# Side-chain swaps in a minibinder against a MoaD/ThiS family protein

The target is a MoaD/ThiS family protein from Caldinitratiruptor microaerophilus.

Target sequence: MVIRLHGDLARAAGEHTARLSLESPLTVREVVTVLRGLYPGLGVGLDGRAGRVVVLRNRLPCLLDDPVTDGDLLDLIPEEP

Starting binder: SSASSSDETVRIRKTAGGDLGLFLQALAQRVVQLARRQLRRDIEALRREAYRYLERQGYGELAPAFQRAMLRELLRAAERERERERER

Backbone model:
């Protein structure tokens, strides 16, 4: 699967795109958790830091508990003021 | 220039530790991938940075779990390399 990091997320991660291969079924929430481990500077903490992120799955809004597959495209868009 | 961006693909498997397990797996895999690409020069520095990050997040107690995740990701990387050689 491909994850595009927008705005300050890309700057914090040091790249615009992350590529994952899922060996187990994951949810959107779990993918975000993986991204926090891959990019410690991402600013989305495990304990719910103030910055909110909008997640699009295949260019459509999705829920954190929605399942994802290897063919999916995610966009992470910061909602910071 | 023979290095491909497909080598940047992170392989993720769900673990028994829930969200913290996924987080530690991802952190360990990042350390292993960076170390391999930098010819293992900085693996100890990368490991120490990851331990410091865990302490800042209040997860200092997870150091043994992170060490096990590091070992597992090193083994997975070696196994993947063997598979590539056998398929060639």
């Amino acid at each position: 699967m491909v994850i595009r990091l927008h705005g300050d997320l890309a700057r914090a991660a040091g790249e615009h795109t992350a590529r994952l291969s899922l060996e187990s079924p994951l949810t959107v929430r779990e993918v975000v958790t993986v991204l926090r481990g891959l990019y410690p500077g991402l600013g989305v903490g495990l304990d719910g830091r103030a910055g909110r992120v909008v997640v699009l799955r295949n260019r459509l809004p999705c829920l954190l508990d929605d399942p994802v597959t290897d063919g999916d495209l995610l966009d992470l868009i910061p909602e910071e003021p | 220039s023979s290095a491909s961006s497909s080598d940047e693909t992170v392989r993720i498997r769900k673990t028994a530790g829930g969200d913290l397990g996924l987080f530690l797996q991802a952190l360990a895999q990042r350390v292993v991938q960076l170390a391999r690409r930098q010819l293992r020069r900085d693996i100890e520095a990368l490991r120490r940075e990851a331990y410091r990050y865990l302490e800042r997040q209040g997860y200092g107690e997870l150091a043994p779990a992170f060490q096990r995740a590091m070992l597992r990701e090193l083994l997975r990387a070696a196994e993947r390399e063997r598979e590539r050689e056998r398929e060639r």

All structures and all effects on binding described here are computed, not measured.

1. The first candidate is D19P+E49D. In the starting binder, D19 on the first helix sits near the like-charged target E30, while E49 on the second helix has no steady contact with the target. Predicted affinity after these swaps stands above that of the starting binder, so this becomes the working design. P19 grazes target T33, and the shorter D49 rests against target P40 and G41. Relief of charge repulsion and the added packing are both plausible causes, but their effects cannot be separated.

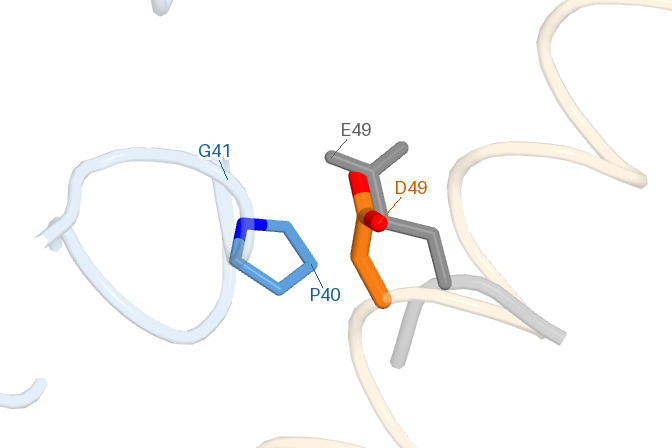
E49D beside target P40 and G41, with the old binder overlaid on the new pose, the old side chain in gray, the new one in orange and target residues in blue. Each close-up shows one of several predicted models, with close polar atoms joined by dashes; the text follows the consensus of the predictions, so the two can differ.

2. Next comes L27F+V32A+F66L. Binder L27 lies against target G37, whereas V32, also on the first helix, and F66, on the third, make no lasting contact. The variant is predicted to bind more strongly, and all three swaps join the working design. F27 only brushes G37, and A32 and L66 stay off the target, so the contacts do not explain the gain.

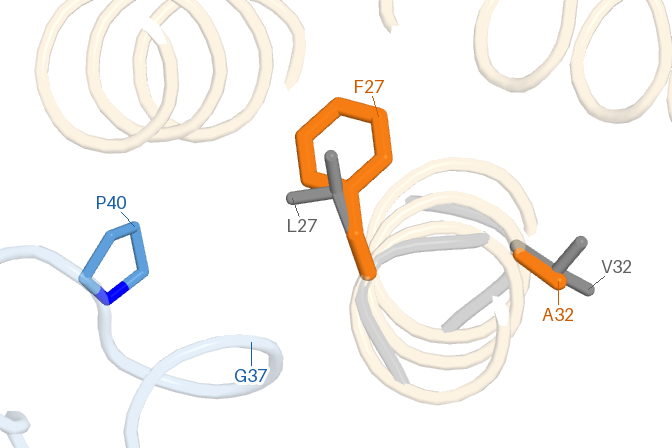
L27F+V32A, shown with target G37 and P40.

3. I12S+L46F alters the binder's strand and second helix. I12 forms backbone hydrogen bonds with target S21 and E23 and nestles against target L26 and V34, while binder L46 leans on target P40. Should these swaps be adopted, the target is expected to be held far more weakly, so they are dropped. No reliable bound arrangement emerges. Small, polar serine probably cannot cover the hydrophobic patch that isoleucine does, though the bulkier F46 may also contribute.

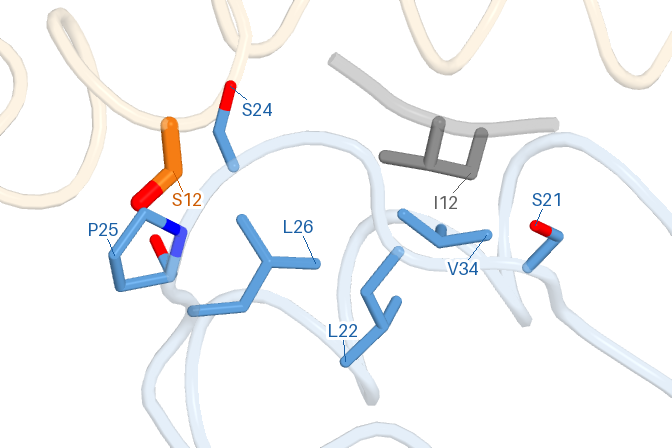
I12S overlaid on the earlier pose, with target S21, L22, S24, P25, L26 and V34.

4. The next candidate is T9S+F23A+F27Y. Binder T9, just before the strand, lies against target L20 and S21. On the first helix, F23 covers target R36 and G37, and F27 skims G37. The model suggests that these swaps leave affinity far lower than before, and the working design stands. The binder cannot be placed with confidence. Glycine leaves a flat spot on a helix that a ring can cover, so losing F23 is a plausible cause, although the other two swaps cannot be ruled out.

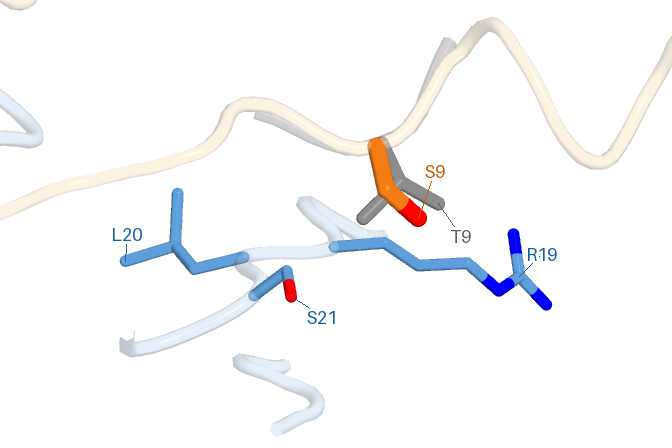
T9S beside target R19, L20 and S21.

5. K14R+A50R introduces two arginines. Binder K14, in the loop after the strand, hydrogen-bonds through its backbone to target S24, rests on S24 and L26, and forms a salt bridge with E30. Binder A50 sits against target P40. Compared with the working design, the predicted binding outcome is a large loss, and neither swap is kept. R14 preserves the hydrogen bond and salt bridge, but binder positions 46, 49 and 50 all lose touch with P40, and binder R13 leaves target E23. New hydrogen bonds from binder R14 and R30 to the target backbone apparently do not compensate. This pattern suggests that a long, charged residue fits poorly at position 50.

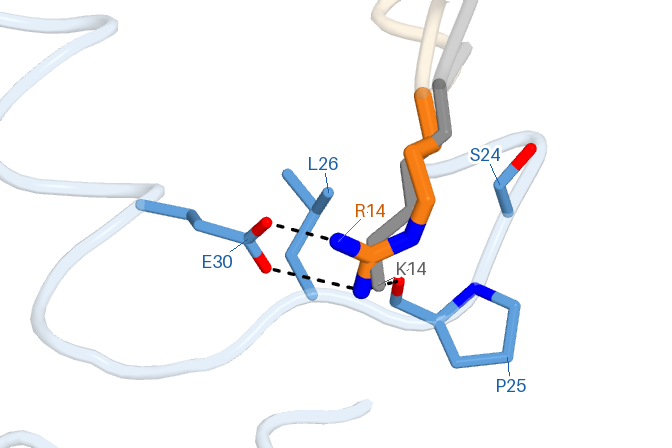
K14R beside target S24, P25, L26 and E30.

6. V10S+I12M+K14E changes the strand and the loop that follows it. Binder V10 pairs its backbone with target R19 and S21 and contacts L20 and L38. I12 continues that pairing, and K14 bridges to target E30. The variant is predicted to bind much less strongly and is set aside. The binder settles in a different pose, where none of the three new residues keeps a steady contact. Lost hydrophobic packing along the strand and a negative charge facing E30 could each be responsible.

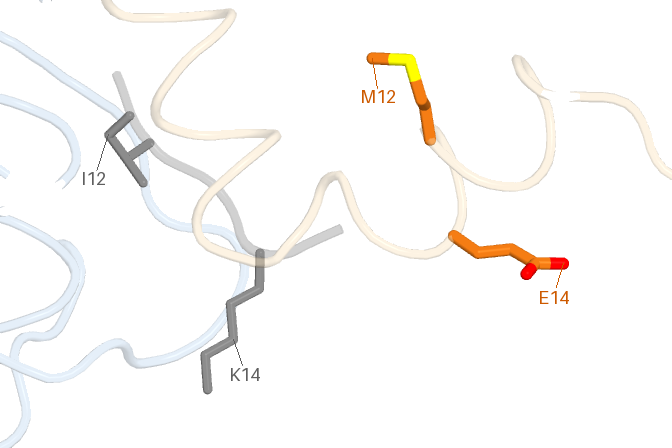
I12M+K14E, with the old binder overlaid on the new pose and no target residue close enough to draw.

7. L22A+R30H falls on the first helix, where binder L22 lies against target E30, and binder R30 forms a salt bridge with target E15 while resting on L38. With these swaps, the target is predicted to be held far more weakly, so the working design is unchanged. The prediction gives no dependable pose. Alanine removes most of leucine's packing surface, and histidine is shorter than arginine and mostly uncharged, so either could account for the drop.

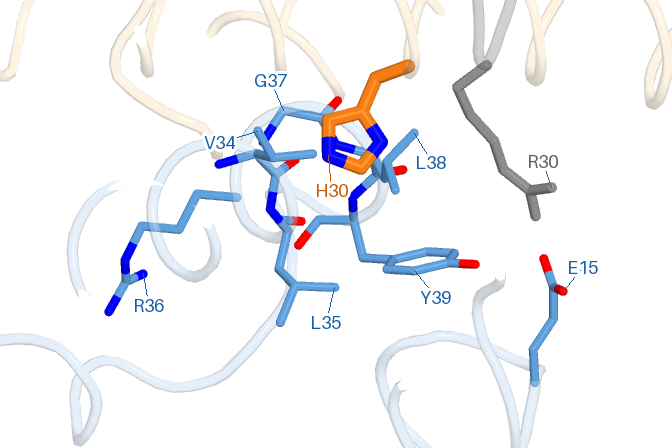
R30H overlaid on the earlier pose, with target E15 and V34 through Y39.

8. R13H is a single swap just past the strand, where binder R13 lies against target E23. The model suggests that it leaves affinity far lower than before, and arginine stays. The binder shifts to another pose, in which H13 has no steady partner. A long, positive side chain probably suits the acidic E23 in a way that histidine cannot match.

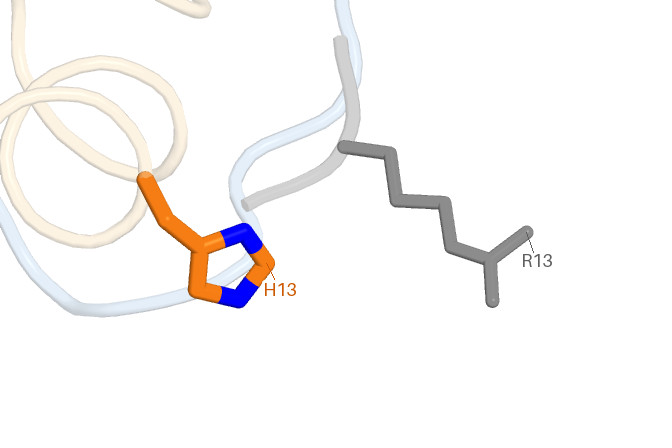
R13H, with the old binder overlaid on the new pose and no target residue within drawing range.

9. P19T returns to binder position 19, where proline lightly touches target T33. Against the working design, the computed binding outcome is a wash, and proline is retained. T19 sits more fully against T33 without a clear benefit. The similar showing of two uncharged residues fits the idea that avoiding a negative charge near target E30 matters more here than shape.

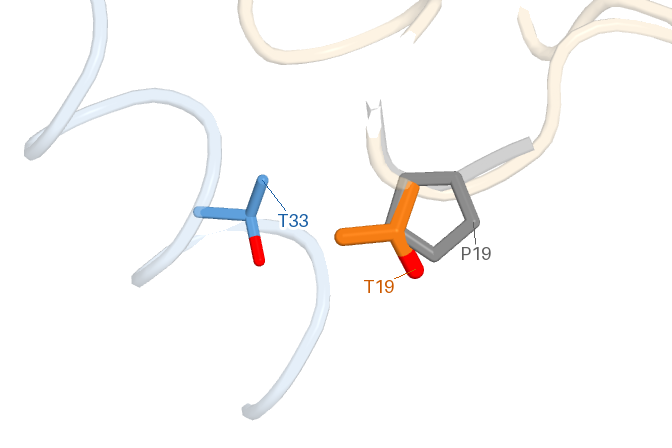
P19T beside target T33.

10. L22H changes only the binder leucine that rests against target E30. Predicted affinity after this swap stands far below that of the working design, so leucine remains. No trustworthy pose is found. Position 22 faces the target's hydrophobic L26 and V34 as well, and a polar ring is probably a poor match for that surface in both shape and chemistry.

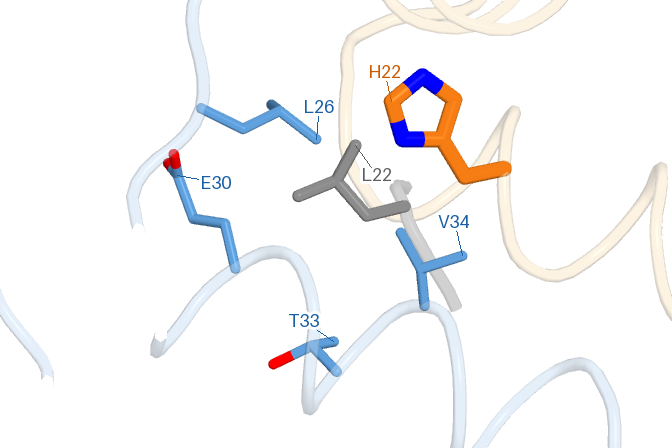
L22H overlaid on the earlier pose, with target L26, E30, T33 and V34.

11. Y51L+E55A replaces two residues of the binder's second helix, neither in steady contact with the target. The variant is expected to bind about as strongly as the working design and is not carried forward. L51 and A55 also stay clear of the target, which is probably why the swaps matter little.

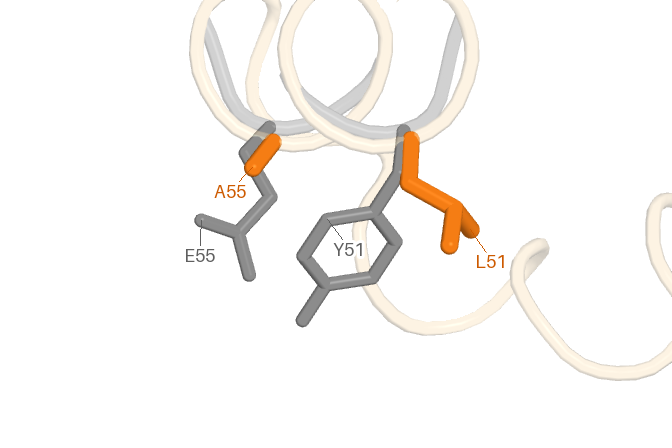
Y51L+E55A, with no target residue near enough to show.

12. A26N+D49L involves two binder helices. A26 fits against target V34, G37 and L38, and D49 against target P40 and G41. Should the pair be adopted, the modelled hold on the target would be far weaker, so it is discarded. The bound arrangement becomes uncertain. Asparagine may be too large and polar for the snug, nonpolar site that alanine occupies, but D49L could share the blame.

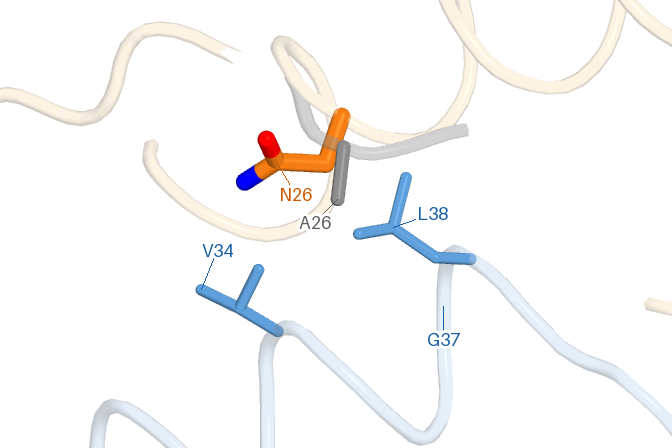
A26N beside target V34, G37 and L38.

13. L24F enlarges a residue on the binder's first helix that has no lasting contact with the target. The model suggests that the swap leaves affinity higher than before, and it enters the working design. F24 makes no steady contact either, so direct contacts do not account for the gain. The ring might firm up the binder's own packing, though that is conjecture.

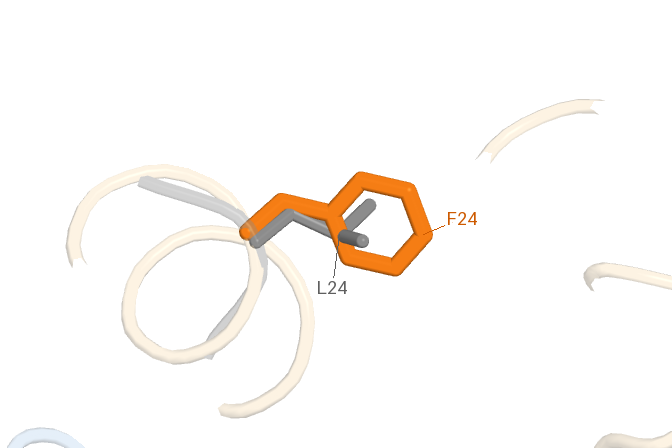
L24F, with no target residue close enough to draw.

14. In E8R+E44V, two binder glutamates are replaced. E8, in the loop before the strand, grazes target R19, and E44, on the second helix, has no steady partner. Relative to the working design, the predicted outcome is essentially a draw, and both glutamates stay. R8 now brings a positive charge close to R19, while V44 remains off the target. The loop may be mobile or exposed enough to soften the repulsion.

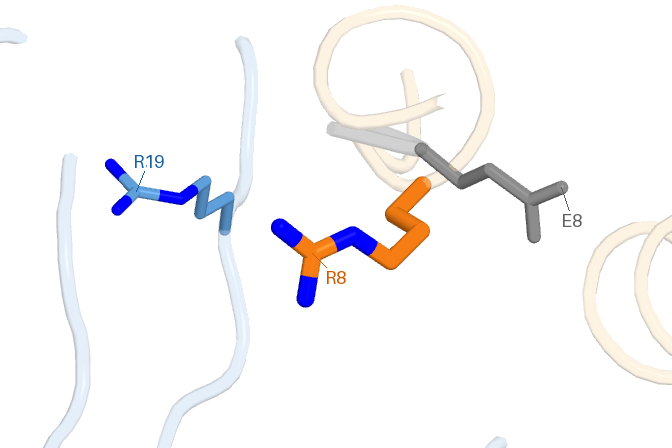
E8R beside target R19.

15. R11N+R30Y+A50I spans the strand and two helices. Binder R11 brushes target S21 and E23, binder R30 bridges to target E15 and lies on L38 and Y39, and binder A50 meets target P40. Computed affinity after these swaps stands far below that of the working design, and none is kept. No pose is reliable enough to interpret. Loss of the salt bridge and crowding at P40 are reasonable guesses, in line with the earlier candidates that changed positions 30 and 50.

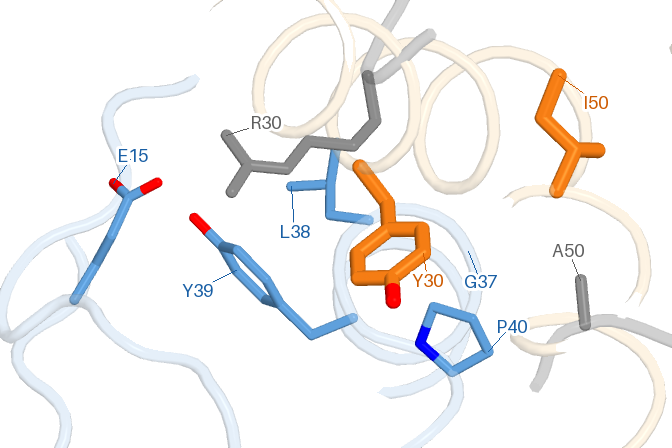
R30Y+A50I overlaid on the earlier pose, with target E15, G37, L38, Y39 and P40.

16. D7F+L22I+R30T changes the opening loop and the first helix. Binder D7 has no steady contact, binder L22 rests on target E30 and V34, and binder R30 engages target E15, L38 and Y39. The variant is predicted to bind far less strongly, so the working design stands. F7 skims target E15 and L38, and I22 contacts target E30, T33 and V34. T30 rests on L38 and hydrogen-bonds to its backbone but cannot form the salt bridge to E15. Elsewhere, binder R56 gains a salt bridge with target D47, and binder R13 loses target E23. The lost contacts with E15 and E23 may outweigh the new ones, although no swap is isolated.

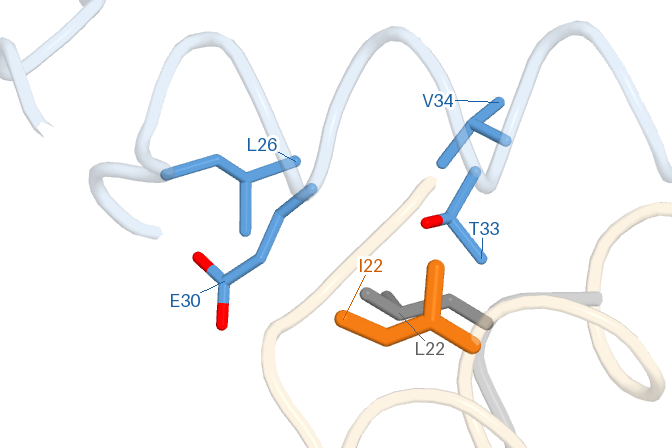
L22I beside target L26, E30, T33 and V34.

The best design overall is the one reached with candidate 13. It carries D19P+L24F+L27F+V32A+E49D+F66L, has a confidently modelled interface, and is predicted to bind far better than the starting binder.

Final binder: SSASSSDETVRIRKTAGGPLGLFFQAFAQRVAQLARRQLRRDIEALRRDAYRYLERQGYGELAPALQRAMLRELLRAAERERERERER

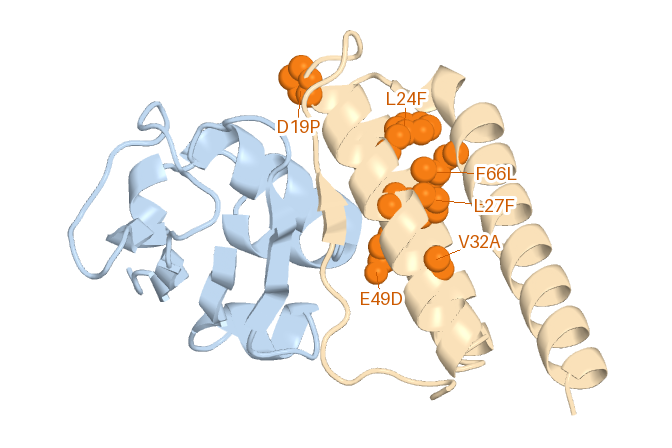
The whole final complex, with the target in pale blue, the binder in pale orange and the side chains that differ from the start as orange spheres.

For this target, the predictions favor a binder strand that pairs its backbone with target R19, S21 and E23, with branched hydrophobic residues at binder positions 10 and 12 to cover target L20, V34 and L38. They also favor long, positive side chains at binder positions 13, 14 and 30, opposite target E23, E30 and E15 respectively. Against the target helix, the preferred binder residues are leucine at 22, an aromatic ring at 23 and a small alanine at 26, while binder L46, D49 and A50 gather around target P40. Single swaps support R13 and L22 directly, and the other preferences are inferred from contacts and combined swaps.

The predictions argue against polar residues at the hydrophobic positions, removal of those positive charges, extra bulk at binder positions 26 or 50, and possibly an acidic residue at 19. They favor keeping this interface intact while also exploring positions off it, where a swap such as L24F can raise modelled affinity without steadily touching the target.